The target is a C-GCAxxG-C-C family protein from Fusobacterium sp., or possibly one domain of it.

Target sequence: MNVKQEVQEVSVKKVIKDAEDLFGGFYCSEAVVSSIRSNFELDIPEEVIKMASGFPVGIGGAKCLCGAVSGGVLALGIFFGRSTPNDPKVKKLMELTKELHDWFKVANGKNSLCCRVLTREFDMIKAEHKEQCTLFTGLVAGKVAEIIIRELNLKNLDN

Starting nanobody, numbered sequentially along the chain: QVQLVESGGGLVQPGGSLRLSCVASGFTSDKYEMNWFRQAPGKEREFVAGVFSRSGSTYYADSVKGRFTVSRDDAKNTVYLQMNSLKPEDTGVYYCKRLESLSLSSLWGQGTQVTVSS

Structure prediction before any mutation:
């Protein structure tokens, strides 16, 4: 079953800016999901955002797997996931999440998704970490939006 | 078209100084991270220094702390690397890299050569 409300056009730049603005009150994973939910006008319950709340700071502070990427995986799952055992459509979702995973390593320039590696040059409790997470939150939200636009044959308003 | 151009490299004696520039054009965001990396022949690129645009916070690889300083001129869209007390080990091609979310990628410059030899 598809999400209700068929959006035809989405601005990737707006998705990015909204995710960055939401970061602060939300953690990175929540901000990514929330920006995608609002910009694609999804009629889904807020419980989706709650599902993202455990991923921050590398899964509850364990410092490995970037919470922004985890939020991106959840957001892609909204569109391309399965809720029926054995439904083969999960194969496509796994391809898309691998695309996000591999792209993020290149895009961040540090070839890693692990918070320990991404922050090794500065203290994670300092302003540098918050600013890096803001950039990563926007970066991932934008890429997720691009993937969704491509897969659903929607239009990017920025073009 | 987005672009990063490094300049200011050259040949210098040990103990000398150089100031590198990285000029950014075509970018519209004031939210970014800029890094300097360097690469000696036959070696992998290594991190040198970085700056976050919103806080102005700078951070450095241990091998350059106290000798190198990053600064910015936002009016010129330029990030500088002041390199003092240069050592032969600092020899390499220096690259600037810019990360901003609106570009959905890191962008790298073409590099500028720094050679420190007596």
């Amino acid at each position: 079953m598809n999400v209700k409300q068929e959006v035809q056009e989405v601005s990737v730049k707006k998705v990015i800016k909204d995710a960055e603005d939401l970061f602060g009150g939300f953690y990175c994973s929540e901000a990514v999901v929330s920006s995608i939910r609002s910009n694609f006008e999804l009629d889904i319950p807020e419980e989706v955002i709650k599902m993202a709340s455990g991923f921050p700071v590398g899964i509850g502070g364990a410092k490995c797997l970037c919470g922004a990427v985890s939020g991106g995986v959840l957001a892609l799952g909204i569109f391309f996931g399965r809720s029926t055992p054995n439904d083969p459509k999960v194969k496509k979702l796994m391809e898309l999440t691998k695309e996000l995973h591999d792209w993020f390593k290149v895009a961040n320039g540090k070839n890693s998704l692990c918070c320990r590696v991404l922050t090794r040059e500065f203290d994670m409790i300092k302003a540098e970490h918050k600013e890096q997470c803001t950039l990563f939150t926007g970066l991932v939200a934008g890429k997720v939006a691009e993937i969704i636009i491509r897969e659903l044959n929607l239009k990017n308003l920025d073009n | 078209q987005v672009q990063l151009v490094e300049s200011g490299g050259g040949l210098v004696q040990p103990g000398g100084s150089l100031r590198l520039s990285c000029v950014a054009s075509g970018f519209t965001s004031d939210k970014y991270e800029m890094n300097w990396f360097r690469q000696a022949p036959g070696k992998e690129r290594e991190f040198v220094a970085g700056v976050f645009s919103r806080s102005g916070s700078t951070y450095y690889a241990d091998s350059v702390k106290g000798r190198f300083t990053v600064s910015r001129d936002d009016a010129k869209n330029t990030v500088y690397l002041q390199m003092n007390s240069l050592k032969p080990e600092d020899t390499g091609v220096y690259y600037c890299k810019r990360l901003e979310s609106l570009s959905l990628s890191s962008l790298w410059g073409q590099g500028t050569q720094v050679t420190v030899s007596s």

All structures here, and all verdicts on whether binding strengthens, weakens or holds, come from computation rather than measurement.

## Round 1

What happens when the nanobody's CDR3 changes Leu104 to Tyr?

Prediction: The variant ranks lower, and the starting design remains the incumbent. Leu104 rests against the target's Ile16, Leu139, Gly142 and Glu146, and its backbone hydrogen-bonds to target Trp103. The variant cannot be placed reliably, perhaps because an aromatic ring is too bulky here.

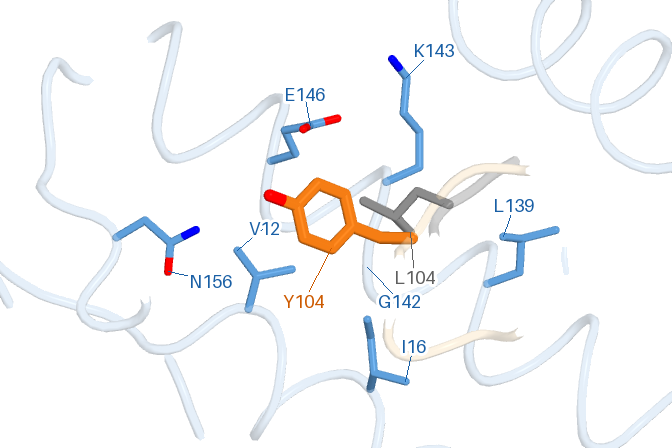
Leu104 to Tyr near target Ile16, Leu139, Gly142 and Glu146, with the old side chain gray, the new one orange and target residues blue. Throughout, dashed lines are the polar contacts of just the one model drawn; the text follows the consensus of the predictions, so the two can differ.

## Round 2

How does CDR3 take Lys97 to Tyr together with Ser101 to His?

Prediction: Computed binding goes down sharply. In the incumbent, Lys97 hydrogen-bonds to the backbone of target Asn108, while Ser101 hydrogen-bonds to target Glu20 and lies against Gly138 and Leu139. No dependable pose emerges, and either new ring could be responsible.

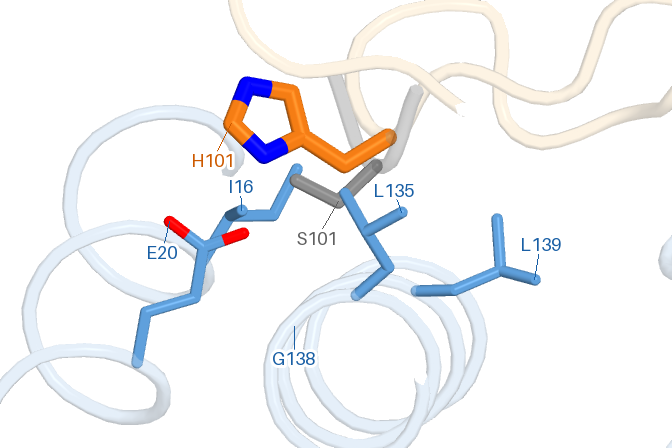
Ser101 to His beside target Glu20, Gly138 and Leu139.

## Round 3

Does moving a side-chain branch, with Leu102 to Ile in CDR3, matter?

Prediction: Predicted affinity increases, and this variant becomes the incumbent. Leucine touches target Lys13, Ile16 and Lys17, whereas isoleucine keeps only Lys13. Elsewhere, the nanobody's Tyr59 gains a hydrogen bond to target Lys110, and its Ser53 loses a backbone bond to target Glu131. These contacts do not clearly explain the gain, though branching nearer the backbone might steady the loop.

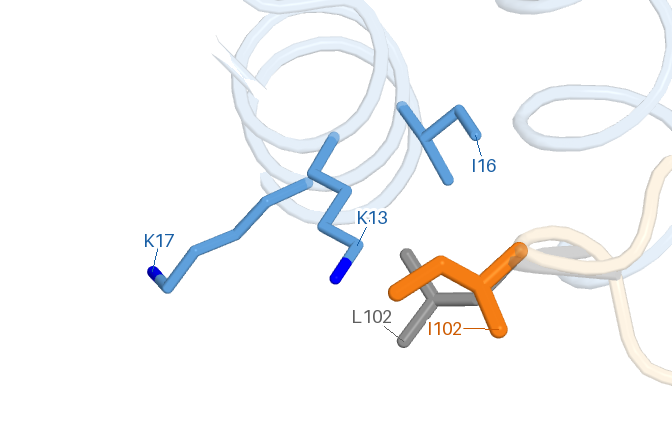
Leu102 to Ile with target Lys13, Ile16 and Lys17.

## Round 4

What follows from Tyr32 to Arg in CDR1 and Tyr59 to Lys in CDR2?

Prediction: The pair is far inferior by the score, with no trustworthy pose. Tyr32 only grazes target Leu135, but Tyr59 lies against target Glu121 and Phe122 and bonds to Lys110. Losing that ring is a plausible cause, although the two substitutions cannot be separated.

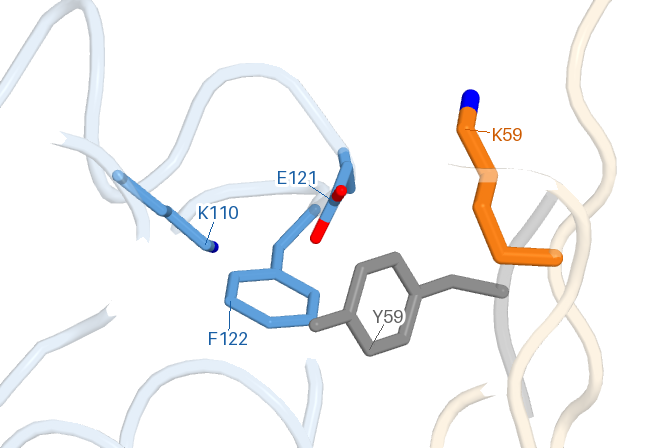
Tyr59 to Lys near target Lys110, Glu121 and Phe122.

## Round 5

How do Glu33 to Leu in CDR1 and Phe52 to Arg in CDR2 fare?

Prediction: Predicted affinity decreases greatly, and the binding pose becomes uncertain. Glu33 forms a salt bridge with target Lys110, which leucine cannot make. Phe52 nestles among target Phe122, Glu128, Glu131, Gln132 and Leu135. Arginine might seem suited to those glutamates, but it probably replaces the ring's packing poorly. Either loss could suffice.

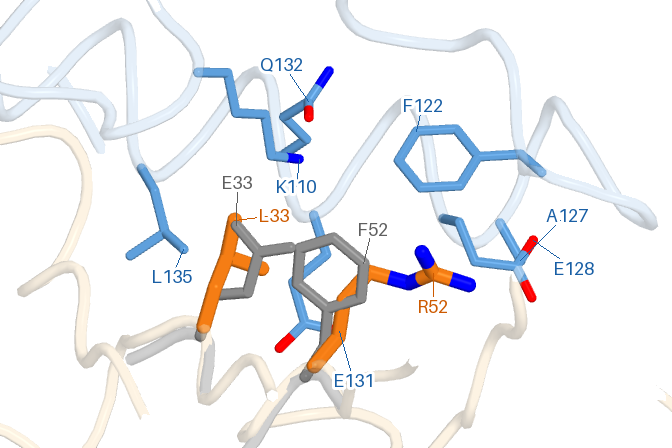
Phe52 to Arg and Glu33 to Leu, overlaid on the incumbent's pose, near target Lys110, Phe122, Glu131 and Leu135.

## Round 6

What comes of Tyr59 to Met in CDR2 with Ser101 to Ala in CDR3?

Prediction: Computed binding goes down. Met59 still touches target Phe122 but gives up the Glu121 contact and the Lys110 hydrogen bond. Ala101 stays against target Gly138 and Leu139 but cannot bond to Glu20. The nanobody's Ser53 and Ser57 pick up hydrogen bonds to target Glu131 and Glu128 respectively, apparently too little to compensate.

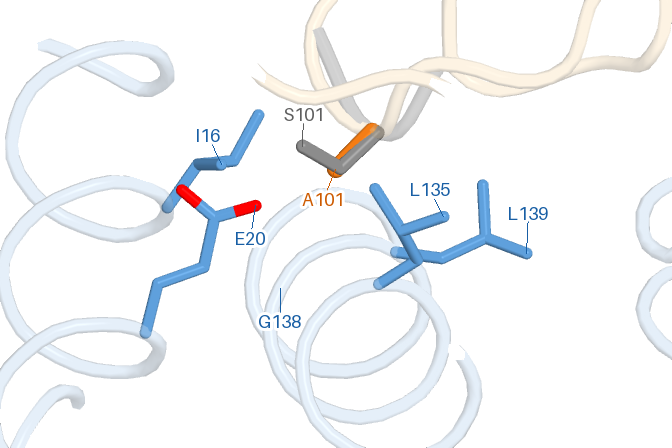
Ser101 to Ala beside target Glu20, Gly138 and Leu139.

## Round 7

Where does Ser57 to His in CDR2, combined with Ser101 to His in CDR3, rank?

Prediction: It ranks much lower and yields no reliable pose. Ser57 sits against target Glu128, and Ser101 bonds to target Glu20. Both variants containing His101 do badly, which suggests crowding beside target Gly138, though neither tests that substitution alone.

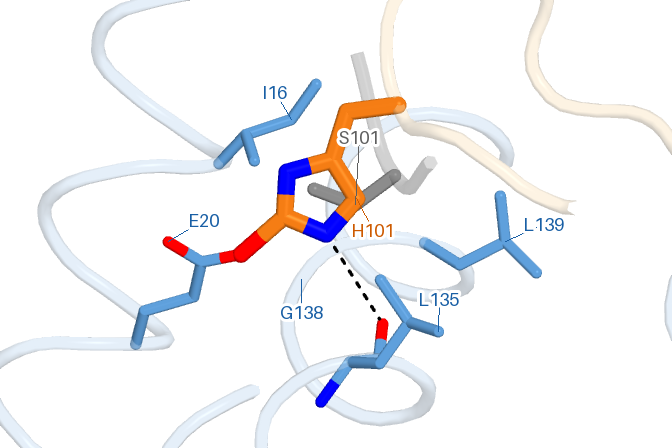
Ser101 to His with target Ile16, Glu20, Gly138 and Leu139.

## Round 8

What does Leu99 to Met, one hydrophobic CDR3 residue for another, do?

Prediction: Predicted affinity decreases steeply. Leu99 presses against target Phe136 and Leu139, while the methionine variant has no convincing placement. This substitution stands alone, so hydrophobicity is evidently not enough: the patch seems to prefer leucine's branched shape to a longer, more flexible chain.

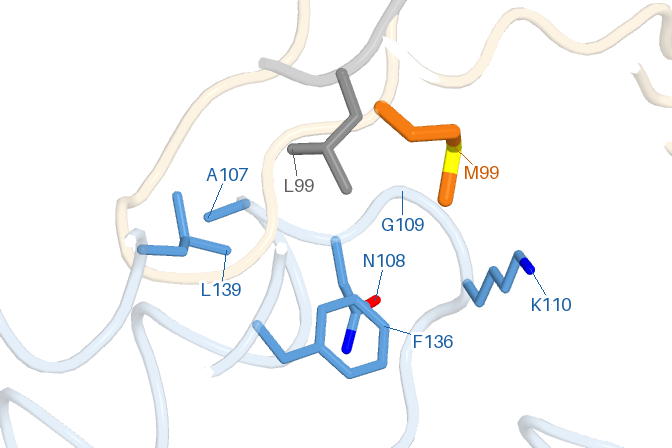
Leu99 to Met, overlaid on the incumbent's pose, near target Phe136 and Leu139.

## Round 9

What is the effect of Tyr32 to Phe in CDR1 plus Tyr59 to Arg in CDR2?

Prediction: Computed binding goes far down, and the pose is unresolved. Position 32, which only brushes target Leu135, loses just a hydroxyl. Suspicion therefore falls more on position 59, where a positive charge replaces the ring that meets target Glu121, Phe122 and the likewise positive Lys110.

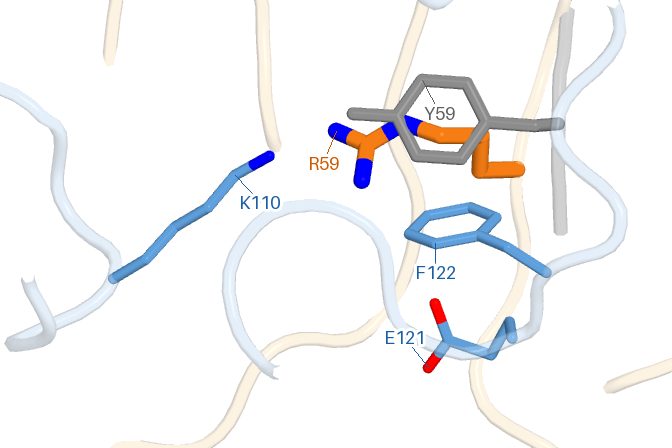
Tyr59 to Arg near target Lys110, Glu121 and Phe122.

## Round 10

How does CDR2 respond to Phe52 to Tyr and Ser55 to Asn?

Prediction: This variant is markedly inferior by the score. Tyr52 keeps target Glu128, Glu131 and Gln132 but loses the hydrophobic Phe122 and Leu135. Asn55 touches target Glu131 without either of serine's hydrogen bonds to it. The nanobody's Arg54 also loses its backbone bond to Glu131, and its Tyr59 parts from target Lys110 and Glu121. One or both larger side chains may displace the loop.

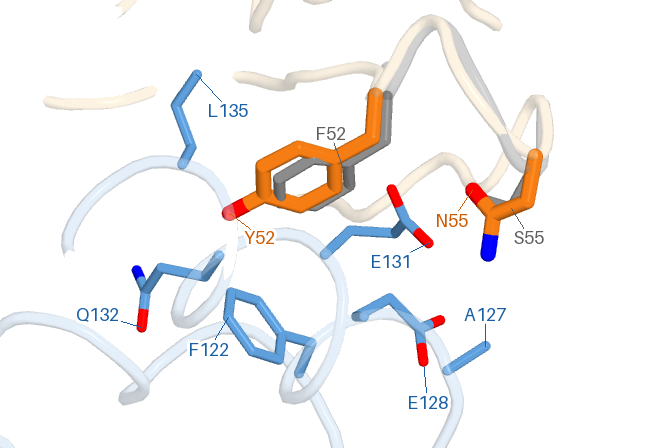
Phe52 to Tyr and Ser55 to Asn among target Phe122, Glu128, Glu131, Gln132 and Leu135.

## Round 11

What if CDR3 carries Ile102 to Leu and Leu104 to Asp?

Prediction: The variant ranks far lower and cannot be positioned with confidence. Ile102 touches target Lys13, and Leu104 lies against target Leu139, Gly142 and Glu146. Since the starting design holds a pose with Leu102, aspartate is the likelier cause: it removes hydrophobic packing and would put negative charge beside Glu146.

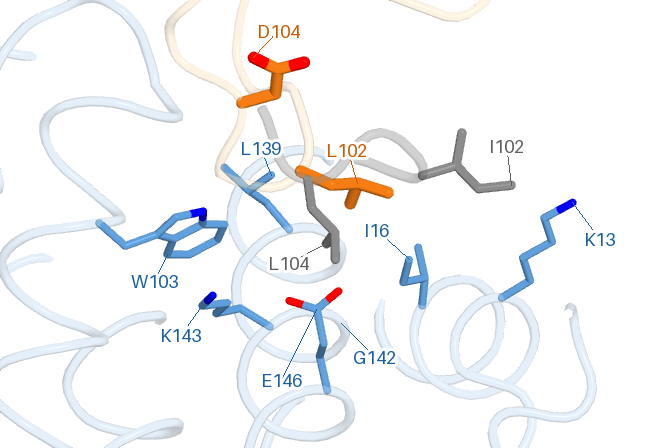
Leu104 to Asp and Ile102 to Leu, overlaid on the incumbent's pose, near target Lys13, Leu139, Gly142 and Glu146.

## Round 12

What results from Arg54 to Lys in CDR2 and Ser105 to Arg in CDR3?

Prediction: Computed binding goes up, so both substitutions enter the incumbent. Lys54 preserves arginine's packing and backbone hydrogen bond with target Glu131. Arg105, like serine, only skims target Ala107 and Leu139, and the nanobody's Tyr59 loses its bond to target Lys110. The contacts leave the improvement unexplained, and neither substitution can claim it alone.

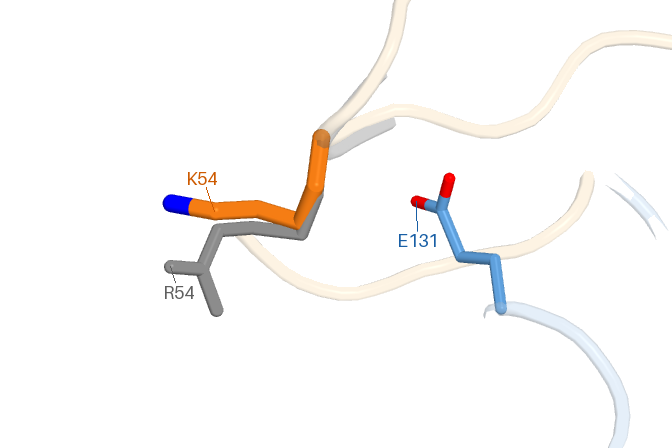
Arg54 to Lys beside target Glu131.

## Round 13

How do Ser53 to Asp and Lys54 to Met, neighbors in CDR2, play out?

Prediction: There is a large decrease in predicted affinity, and no credible pose. In this incumbent, both residues hydrogen-bond to target Glu131 through the backbone. Such bonds need no particular side chain, but adding a negative charge and removing a positive one could repel the loop from that glutamate.

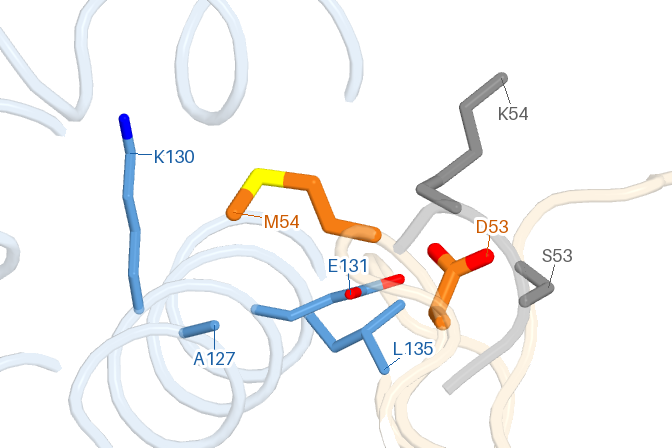
Lys54 to Met and Ser53 to Asp, overlaid on the incumbent's pose, near target Lys130, Glu131 and Leu135.

## Round 14

What do Lys31 to His in CDR1 and Ser101 to Gln in CDR3 bring?

Prediction: By the score the pair is greatly inferior, and its placement is unreliable. Both original residues engage target Glu20, Lys31 by a salt bridge and Ser101 by a hydrogen bond. Mostly neutral histidine is a poor stand-in for lysine, and glutamine may not fit against target Leu135, Gly138 and Leu139.

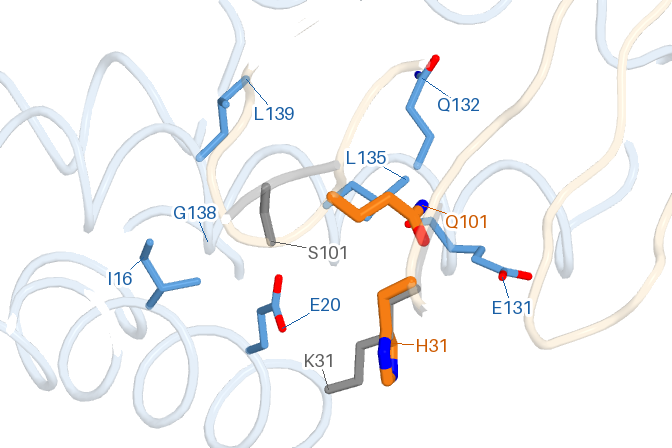
Ser101 to Gln and Lys31 to His near target Glu20, Leu135, Gly138 and Leu139.

## Round 15

What happens with Thr58 to Lys in CDR2 and Ser103 to Leu in CDR3?

Prediction: The variant ranks higher and takes over as the incumbent. Thr58 has only a glancing contact with target Glu128, and Lys58 grazes both that residue and Asp123. Position 103 makes no lasting target contact before or after. The nanobody's Tyr59 regains its bond to target Lys110. Lysine's charge may suit its acidic neighbors, but the cause is not isolated.

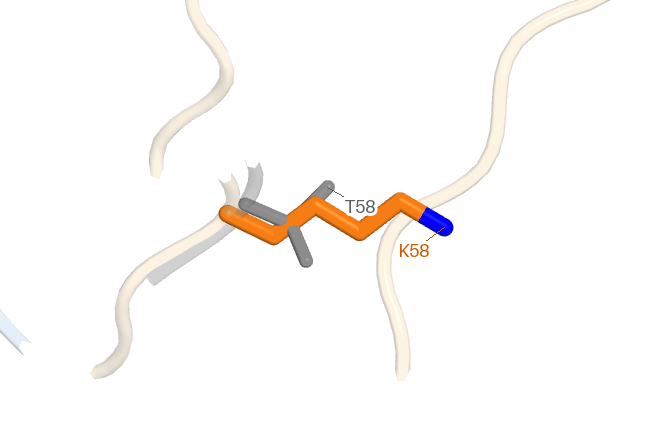
Thr58 to Lys, with no target residue near enough to draw.

## What the target wants

The best design carries Arg54 to Lys, Thr58 to Lys, Leu102 to Ile, Ser103 to Leu and Ser105 to Arg. It ranks far higher than the start, and its modelled interface is confident.

Final sequence: QVQLVESGGGLVQPGGSLRLSCVASGFTSDKYEMNWFRQAPGKEREFVAGVFSKSGSKYYADSVKGRFTVSRDDAKNTVYLQMNSLKPEDTGVYYCKRLESILLRSLWGQGTQVTVSS

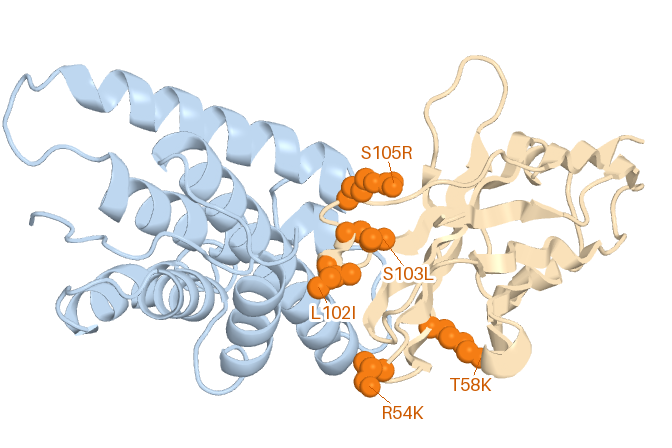
The whole final complex, with the target pale blue, the nanobody pale orange and side chains differing from the start as orange spheres.

The predictions favor preserving the nanobody's hydrophobic anchors: Leu99 against target Leu135, Phe136 and Leu139, Leu104 against target Leu139 and Gly142, and Phe52 between target Phe122 and Leu135. Both leucines have support from single substitutions. Evidence for Phe52 comes only from paired ones, as it does for Tyr59, which spans target Lys110, Glu121 and Phe122.

Around these anchors, the modelled interface pairs complementary polar groups. The nanobody's Lys31 and small Ser101 meet target Glu20, its Glu33 meets target Lys110, and its Ser53, Lys54 and Ser55 hold target Glu131. Its Lys97 and Ser106 bond to the target backbone at Asn108 and Ala107, and in the final model its framework Lys65 forms a salt bridge with target Asp123.

The predictions disfavor reshaping the anchors, enlarging Ser101, and placing acidic side chains near target Glu131 or Glu146. They favor conservative substitutions at nanobody positions 54 and 102, with freer ones at the lightly engaged positions 58, 103 and 105.